Mutations in a minibinder against a Poribacteria PrcB C-terminal domain-containing protein

The target is the PrcB C-terminal domain-containing protein from Poribacteria bacterium.

Target sequence: MTARVLPLTALLITTLATACSCPSLTAMALRNGAYRIDEDIIALTEGEYRHRYMEDSAAERVVTLTDIIEKGDLDGRDGDDAAVILIDEPGGSGTFYHLAVLMRRDDVYENVATEFLGDRILVQSVVIDDMTHGITVHALVRNEGDAMAVPPEVQVVMRYMVVGNSISPMQQSVPTPIGSSR

Starting binder sequence: MTREEIRARLDELFFEVFDKEQEAERALQAAKREGAPGGIIERLAAEVDYYADIRIAVNDAIIEVDQ

Computed backbone of the complex, before any changes:
Amino acid sequence: MTARVLPLTALLITTLATACSCPSLTAMALRNGAYRIDEDIIALTEGEYRHRYMEDSAAERVVTLTDIIEKGDLDGRDGDDAAVILIDEPGGSGTFYHLAVLMRRDDVYENVATEFLGDRILVQSVVIDDMTHGITVHALVRNEGDAMAVPPEVQVVMRYMVVGNSISPMQQSVPTPIGSSR
Amino acid sequence: MTREEIRARLDELFFEVFDKEQEAERALQAAKREGAPGGIIERLAAEVDYYADIRIAVNDAIIEVDQ
């Protein structure tokens, strides 16, 4: 009776977190969500909506979900809600930026409000504050009267709260701190 | 009262309660930074939760008016 065990090469079990290399379930849900823009309901497919106004026309509306996706609690119910940026290009010279807010209900996101932010702006960030549940948007805009070719260079901070099924501007005040602990 | 009037009154209340909640939250965070006793921390956290619950209830009423 002798059991002489050869040294075994360590079997490296690499349980790669597949989520690190795949889109999150949240991102997939938002990229295929339905969004209210003005009086229209826009259903995205893989982050995009395209509609030709006439079958034989090149003129089309394009709505795009940007990479700016902020998750957080928008109403104080400890939900994993979302604030996102949509770009609406209705086929003219306009490039309309919108803040859309979505409440998470049972793994489904519902867009409850969408707020126009500006034409041809540059949105730099969106942050949901865990203490206030407010939304802070950092963007670059143009001075009034700037020509269309002038890039947006004026820093603005826009603050909102979700109140009911609306996005309400907060009174302008000192910036709300990012992050919190309760 | 009209719907619009009710909504405006509820908005006002929402932000009044929100301001109280934020005042309580700032007090809680200051107490945490200063190392206040656990009993003080618990009472301040309960005050935050109290105003947060009221704000949420007001928000539910606003949602009802908006329908």

Every gain, loss or tie reported here is a computational estimate, as is every structure, and none has been measured.

1. Do p.Glu25Tyr and p.Ile63Thr make the starting design a weaker binder of the target? Result: Yes, it is predicted to be weaker. On the binder's first helix, Tyr25 rests against target Met131, as the glutamate did. On the second, Ile63 lay against target Gly164, whereas the smaller, more polar threonine only grazes Gly164 and Asn165. That looser fit may be the cost, though neither mutation is tested alone. The starting design remains the current lead.

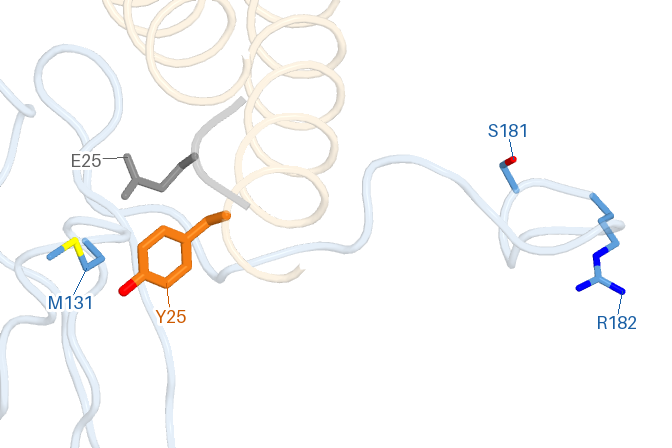
Mutation p.Glu25Tyr is shown with target Met131, Ser181 and Arg182, with the old side chain gray, the new one orange and target residues blue. These views use one predicted model apiece and draw its polar contacts as dashes; the discussion ignores those that don't recur across predictions.

2. What is the binding consequence of p.Phe15Gly with p.Lys32His? Result: Greatly reduced predicted binding, with no reliable placement on the target. Binder Phe15 covered target Val163, while Lys32 had no lasting contact. Glycine removes a hydrophobic ring and tends to destabilize helices, which makes it the likelier cause.

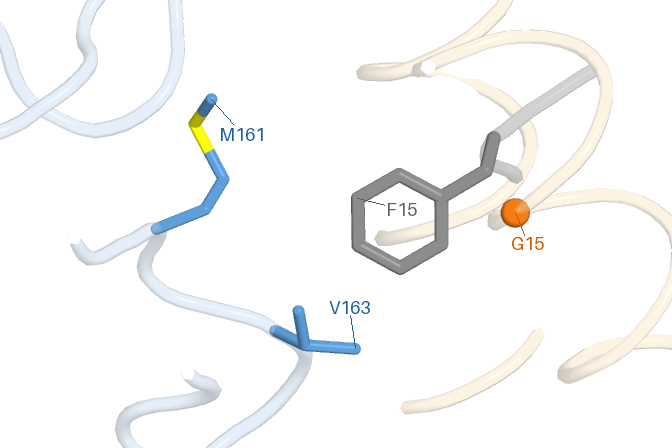
Mutation p.Phe15Gly is shown with target Met161 and Val163.

3. With p.Phe18Thr and p.Ile56Gln, does the binder become less sticky toward the target? Result: Yes, much less sticky in the prediction. Binder Phe18 spanned target Thr132, Met161 and Met170, but threonine reaches only Met161. Gln56 trades isoleucine's fit against target Gly76 and Arg77 for a hydrogen bond to the Gly76 backbone. Elsewhere, binder Gln29 meets target Met131 and binder Arg55 hydrogen-bonds to target His133. These additions apparently cannot replace the lost nonpolar contact.

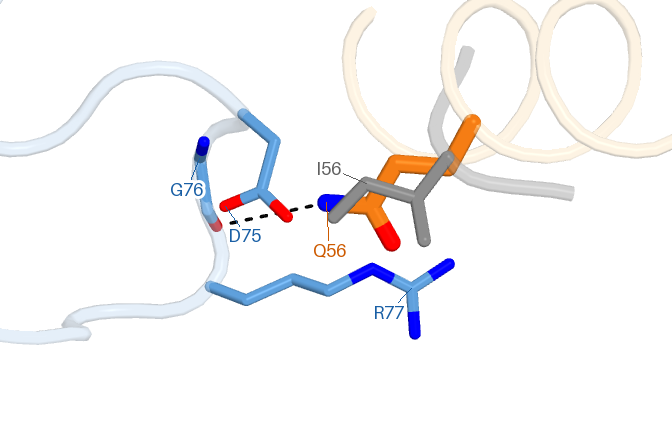
Mutation p.Ile56Gln is shown with target Asp75, Gly76 and Arg77.

4. Does binding survive p.Lys32Gln and p.Asp60Glu intact? Result: No, it is predicted to weaken. Binder position 32 stays out of contact, and Glu60 preserves the salt bridge that aspartate made with target Arg77. However, binder Gln22 no longer leans on target Thr132. The longer acid may nudge the binder out of position, but the contacts at the mutated sites do not explain the decline.

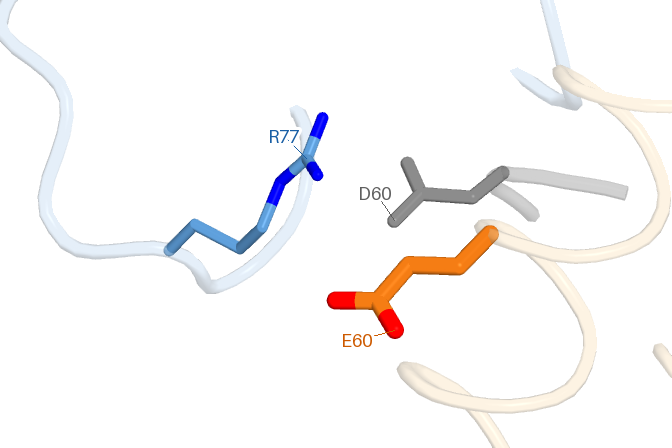
Mutation p.Asp60Glu is shown with target Arg77.

5. Do p.Lys32Glu and p.Asp66Leu make the current lead a weaker binder? Result: Yes, the modelled binding is weaker. Binder Asp66 hydrogen-bonded to the backbone of target Asn165, in a loop. Leucine's side chain cannot form that bond and merely brushes target Gly164. Since binder position 32 again has no stable partner, the lost bond is the more plausible explanation.

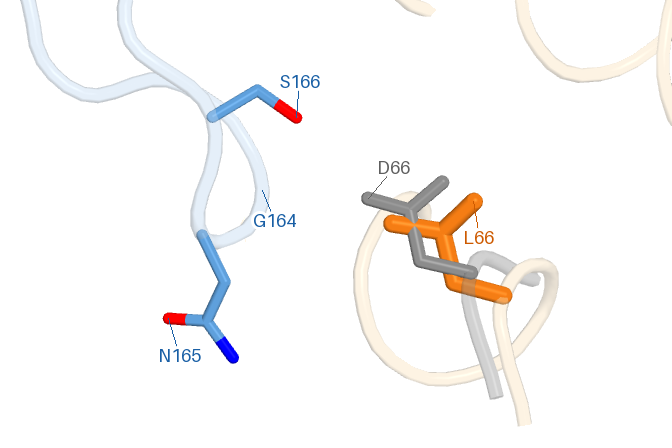
Mutation p.Asp66Leu is shown with target Gly164, Asn165 and Ser166.

6. What do p.Phe15His and p.Ile62Ala mean for binding? Result: Reduced predicted binding. His15 gives up phenylalanine's contact with target Val163, instead hydrogen-bonding to Ser168 and touching Met170. Ala62 scarcely reaches target Val163 and Gly164, where isoleucine sat snugly, and binder Gln22 slips off target Thr132. Both mutations withdraw hydrophobic cover from Val163, which suggests that burying this valine matters.

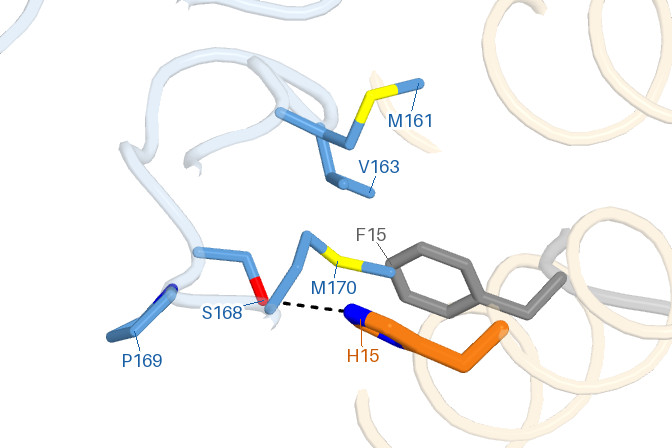
Mutation p.Phe15His is shown with target Met161, Val163, Ser168, Pro169 and Met170.

7. Does the variant carrying p.Phe14Val and p.Phe18Leu stick less well to the target? Result: Yes, it is expected to be far less sticky, and no dependable bound arrangement emerges. Binder Phe14 lay over target Met161 and Val163, and Phe18, a helical turn away, over target Thr132, Met161 and Met170. Both replacements are hydrophobic but smaller, so at least one site probably needs a ring's size or shape. Valine is also less suited to a helix.

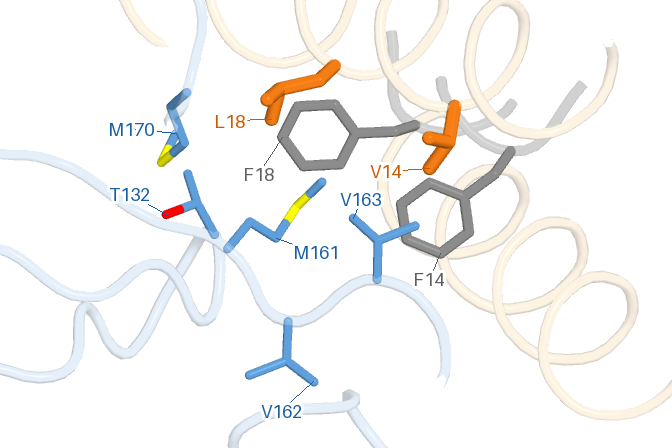
Mutations p.Phe14Val and p.Phe18Leu are shown with target Thr132, Met161, Val162, Val163 and Met170.

8. Does binding come through p.Glu25Arg and p.Arg55Lys intact? Result: Yes, predicted binding is about the same. Arg25 still lies against target Met131 despite the reversed charge, hinting that charge matters little there. Lys55 loses arginine's hydrogen bond to the backbone of target Asp75 and only skims His133, so that bond seems dispensable. Neither mutation is carried forward.

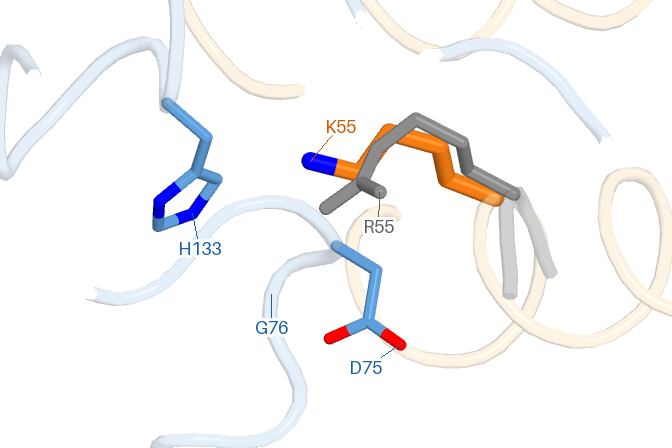
Mutation p.Arg55Lys is shown with target Asp75, Gly76 and His133.

9. Do p.Phe18Ile and p.Asp49Tyr weaken the binder's hold on the target? Result: Yes, the predicted hold is far weaker, and the binder cannot be placed with confidence. Binder Asp49 had no persistent contact, so suspicion falls on losing the ring that bridged target Thr132, Met161 and Met170. Variants with threonine, leucine or isoleucine at binder position 18 all fare very poorly, although each carries a second mutation.

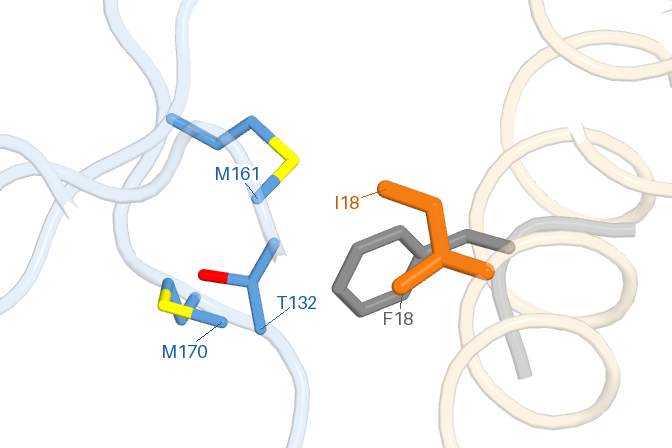
Mutation p.Phe18Ile is shown with target Thr132, Met161 and Met170.

10. What is the effect of p.Gln29Phe and p.Glu47Lys on binding? Result: Reduced computed binding. Binder Gln29 had a glancing contact with target Met131, which phenylalanine does not maintain, and binder position 47 is off the interface with either charge. The contacts offer little explanation, and the starting design is still the current lead.

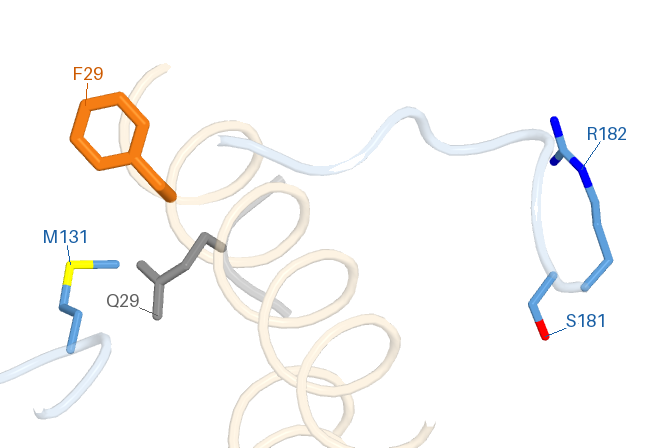
Mutation p.Gln29Phe is shown with target Met131, Ser181 and Arg182.

11. With p.Phe15Trp and p.Ile56Leu, does the binder become less sticky? Result: No, it is predicted to become stickier. Binder Phe15 engaged target Val163, and the larger tryptophan extends over Met161 and Met170 as well. Flexible methionine side chains fit well against broad aromatic faces. Leu56 keeps isoleucine's contact with target Arg77 but loses that with Gly76, so tryptophan is the likelier contributor, though it is not isolated. This variant, with both mutations, becomes the current lead.

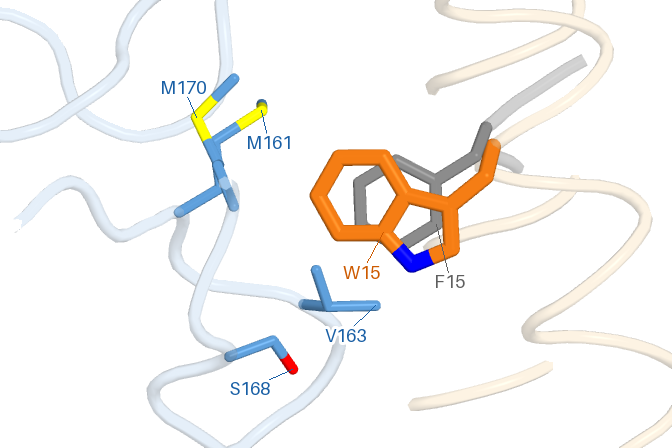
Mutation p.Phe15Trp is shown with target Met161, Val163, Ser168 and Met170.

12. Does binding survive p.Asp11Phe and p.Ala52Lys intact? Result: Yes, it is modelled as roughly unchanged. Phe11 settles against target Val163, which aspartate hardly reached, and Lys52 brushes target Gly76 and His133, where alanine made no contact. However, binder Arg7 and Asp66 lose their hydrogen bonds to the backbones of target Val163 and Asn165, respectively, and binder Ile62 leaves Val163. Gains and losses seem to cancel, and the current lead stands.

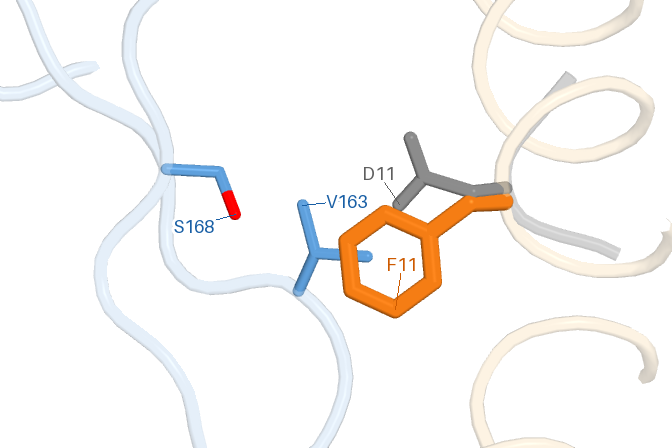
Mutation p.Asp11Phe is shown with target Val163 and Ser168.

13. Does p.Asp11Phe paired with p.Ile54Leu make a weaker binder? Result: No, predicted binding is essentially unchanged. Phe11 again covers target Val163, binder position 54 stays off the interface, and binder Leu56 gains contact with target Asp75. The same contacts of binder Arg7, Ile62 and Asp66 disappear, probably offsetting the new ring. This variant is not kept.

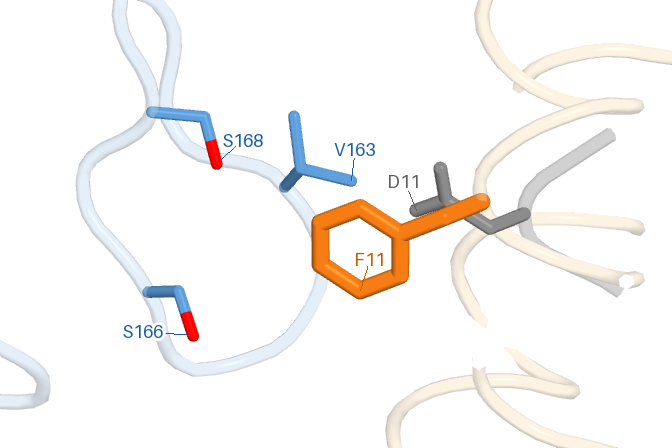
Mutation p.Asp11Phe is shown with target Val163, Ser166 and Ser168.

14. What is the binding consequence of p.Asp11Phe with p.Ile63Thr? Result: Enhanced predicted binding. Phe11 lies against both Val163 and Ser168 of the target, while Thr63 only grazes target Gly164 and Asn165. This time binder Arg7, Ile62 and Asp66 keep their contacts, and binder Arg55 and Asn59 gain hydrogen bonds to the backbones of target Thr132 and Val162, respectively. In exchange, binder Trp15, Gln22 and Glu25 lose their respective fits against target Val163, Thr132 and Met131. Neither mutation brought improvement with its earlier partners, so they may cooperate, perhaps because a smaller residue at 63 leaves room for the interface to accommodate Phe11. Both enter the current lead.

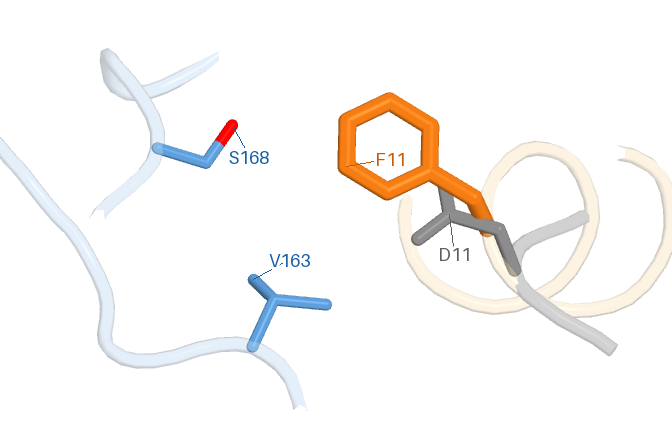
Mutation p.Asp11Phe is shown with target Val163 and Ser168.

15. With p.Leu56Ser and p.Asp66Thr, is the binder less sticky toward the target? Result: Yes, far less by prediction, with no trustworthy bound position. In the current lead, Leu56 rests on target Gly76, while Asp66 sits against target Asn165 and hydrogen-bonds to its backbone. Serine offers little nonpolar surface and threonine lacks the carboxylate, so the second helix may lose its grip on both loops. The two effects cannot be separated.

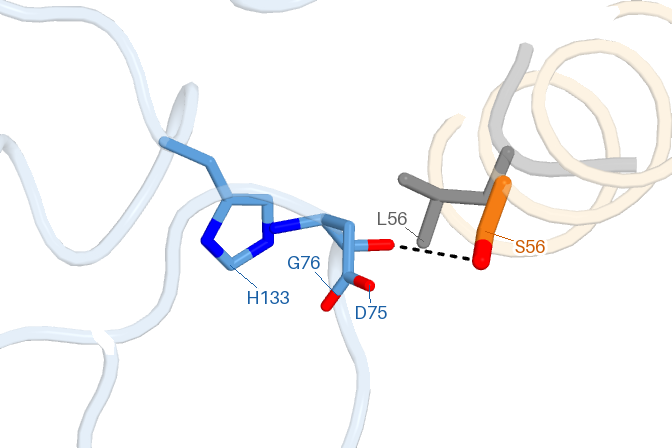
Mutation p.Leu56Ser is shown with target Asp75, Gly76 and His133.

16. Does binding remain intact after p.Arg7Gln and p.Phe14His? Result: No, it is predicted to weaken sharply. Gln7 loses arginine's hydrogen bonds to target Ser166 and the Val163 backbone. His14 still meets target Met161 and Val163, but its more polar ring probably suits them less well. The binder also shifts: its Trp15, Gln22 and Glu25 pick up contacts with target Val163 or Met131, while its Phe11, Arg55 and Leu56 let go of target Ser168, Thr132 and Gly76, respectively. Either mutation could be responsible, and the current lead stands.

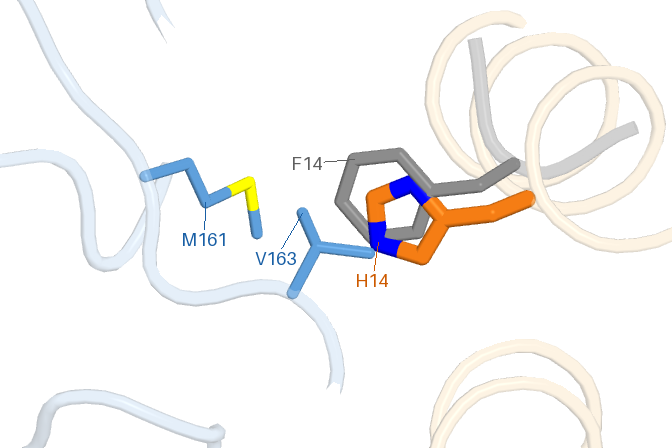
Mutation p.Phe14His is shown with target Met161 and Val163.

17. Do p.Glu25Asp and p.Ala52Lys make the current lead a weaker binder? Result: No, it is predicted to be a stronger one. Neither acid at binder position 25 holds a target contact here. Unlike alanine, the long Lys52 reaches the target, hydrogen-bonding to the Met131 backbone and to His133 while lying along that histidine. These contacts plausibly account for the gain, though Asp25 may contribute. The same lysine made only light contact in variant 12, so its value appears to depend on the surrounding interface. Both mutations are kept.

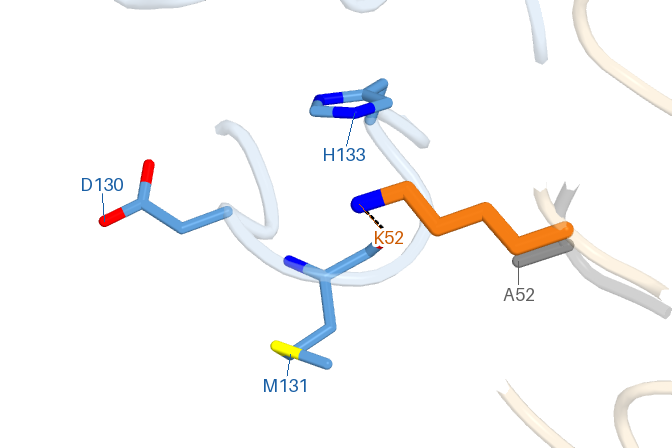
Mutation p.Ala52Lys is shown with target Asp130, Met131 and His133.

Variant 17 is the best design overall and is predicted to bind far better than the start, with a confidently modelled interface. It carries p.Asp11Phe, p.Phe15Trp, p.Glu25Asp, p.Ala52Lys, p.Ile56Leu and p.Ile63Thr.

Final binder sequence: MTREEIRARLFELFWEVFDKEQEADRALQAAKREGAPGGIIERLAAEVDYYKDIRLAVNDAITEVDQ

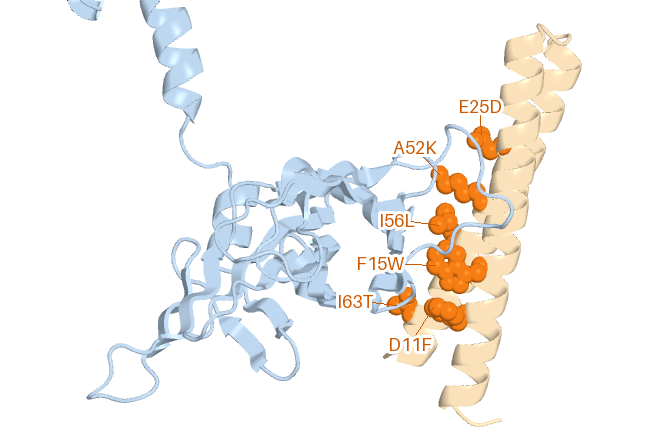
The whole final complex is shown with the target pale blue, the binder pale orange and the side chains that differ from the start as orange spheres.

Against this target, the predictions favor large aromatic side chains along the binder's first helix. Phe11, Phe14, Trp15 and Phe18 together cover the target's hydrophobic patch around Met161, Val163 and Met170, while binder Arg7 hydrogen-bonds at its edge.

On the second helix, they favor a mix of polar and aliphatic residues. Long, basic Lys52 and Arg55 reach the target stretch from Met131 to His133, binder Asn59 and Asp66 hydrogen-bond to the target backbone between Val162 and Asn165, and binder Asp60 pairs with target Arg77. Binder Leu56 supplies nonpolar contact with target Gly76, as binder Ile62 does with target Val163 and Gly164. Binder Thr63 is favored only alongside Phe11, and Lys52 only once both are present.

The predictions argue against shrinking the binder's rings at 14, 15 and 18 or making them more polar, against small or polar residues at 56 and a small one at 62, and against replacing Arg7, Asp60 or Asp66. Because the mutations come in pairs, each of these single-position preferences remains an inference.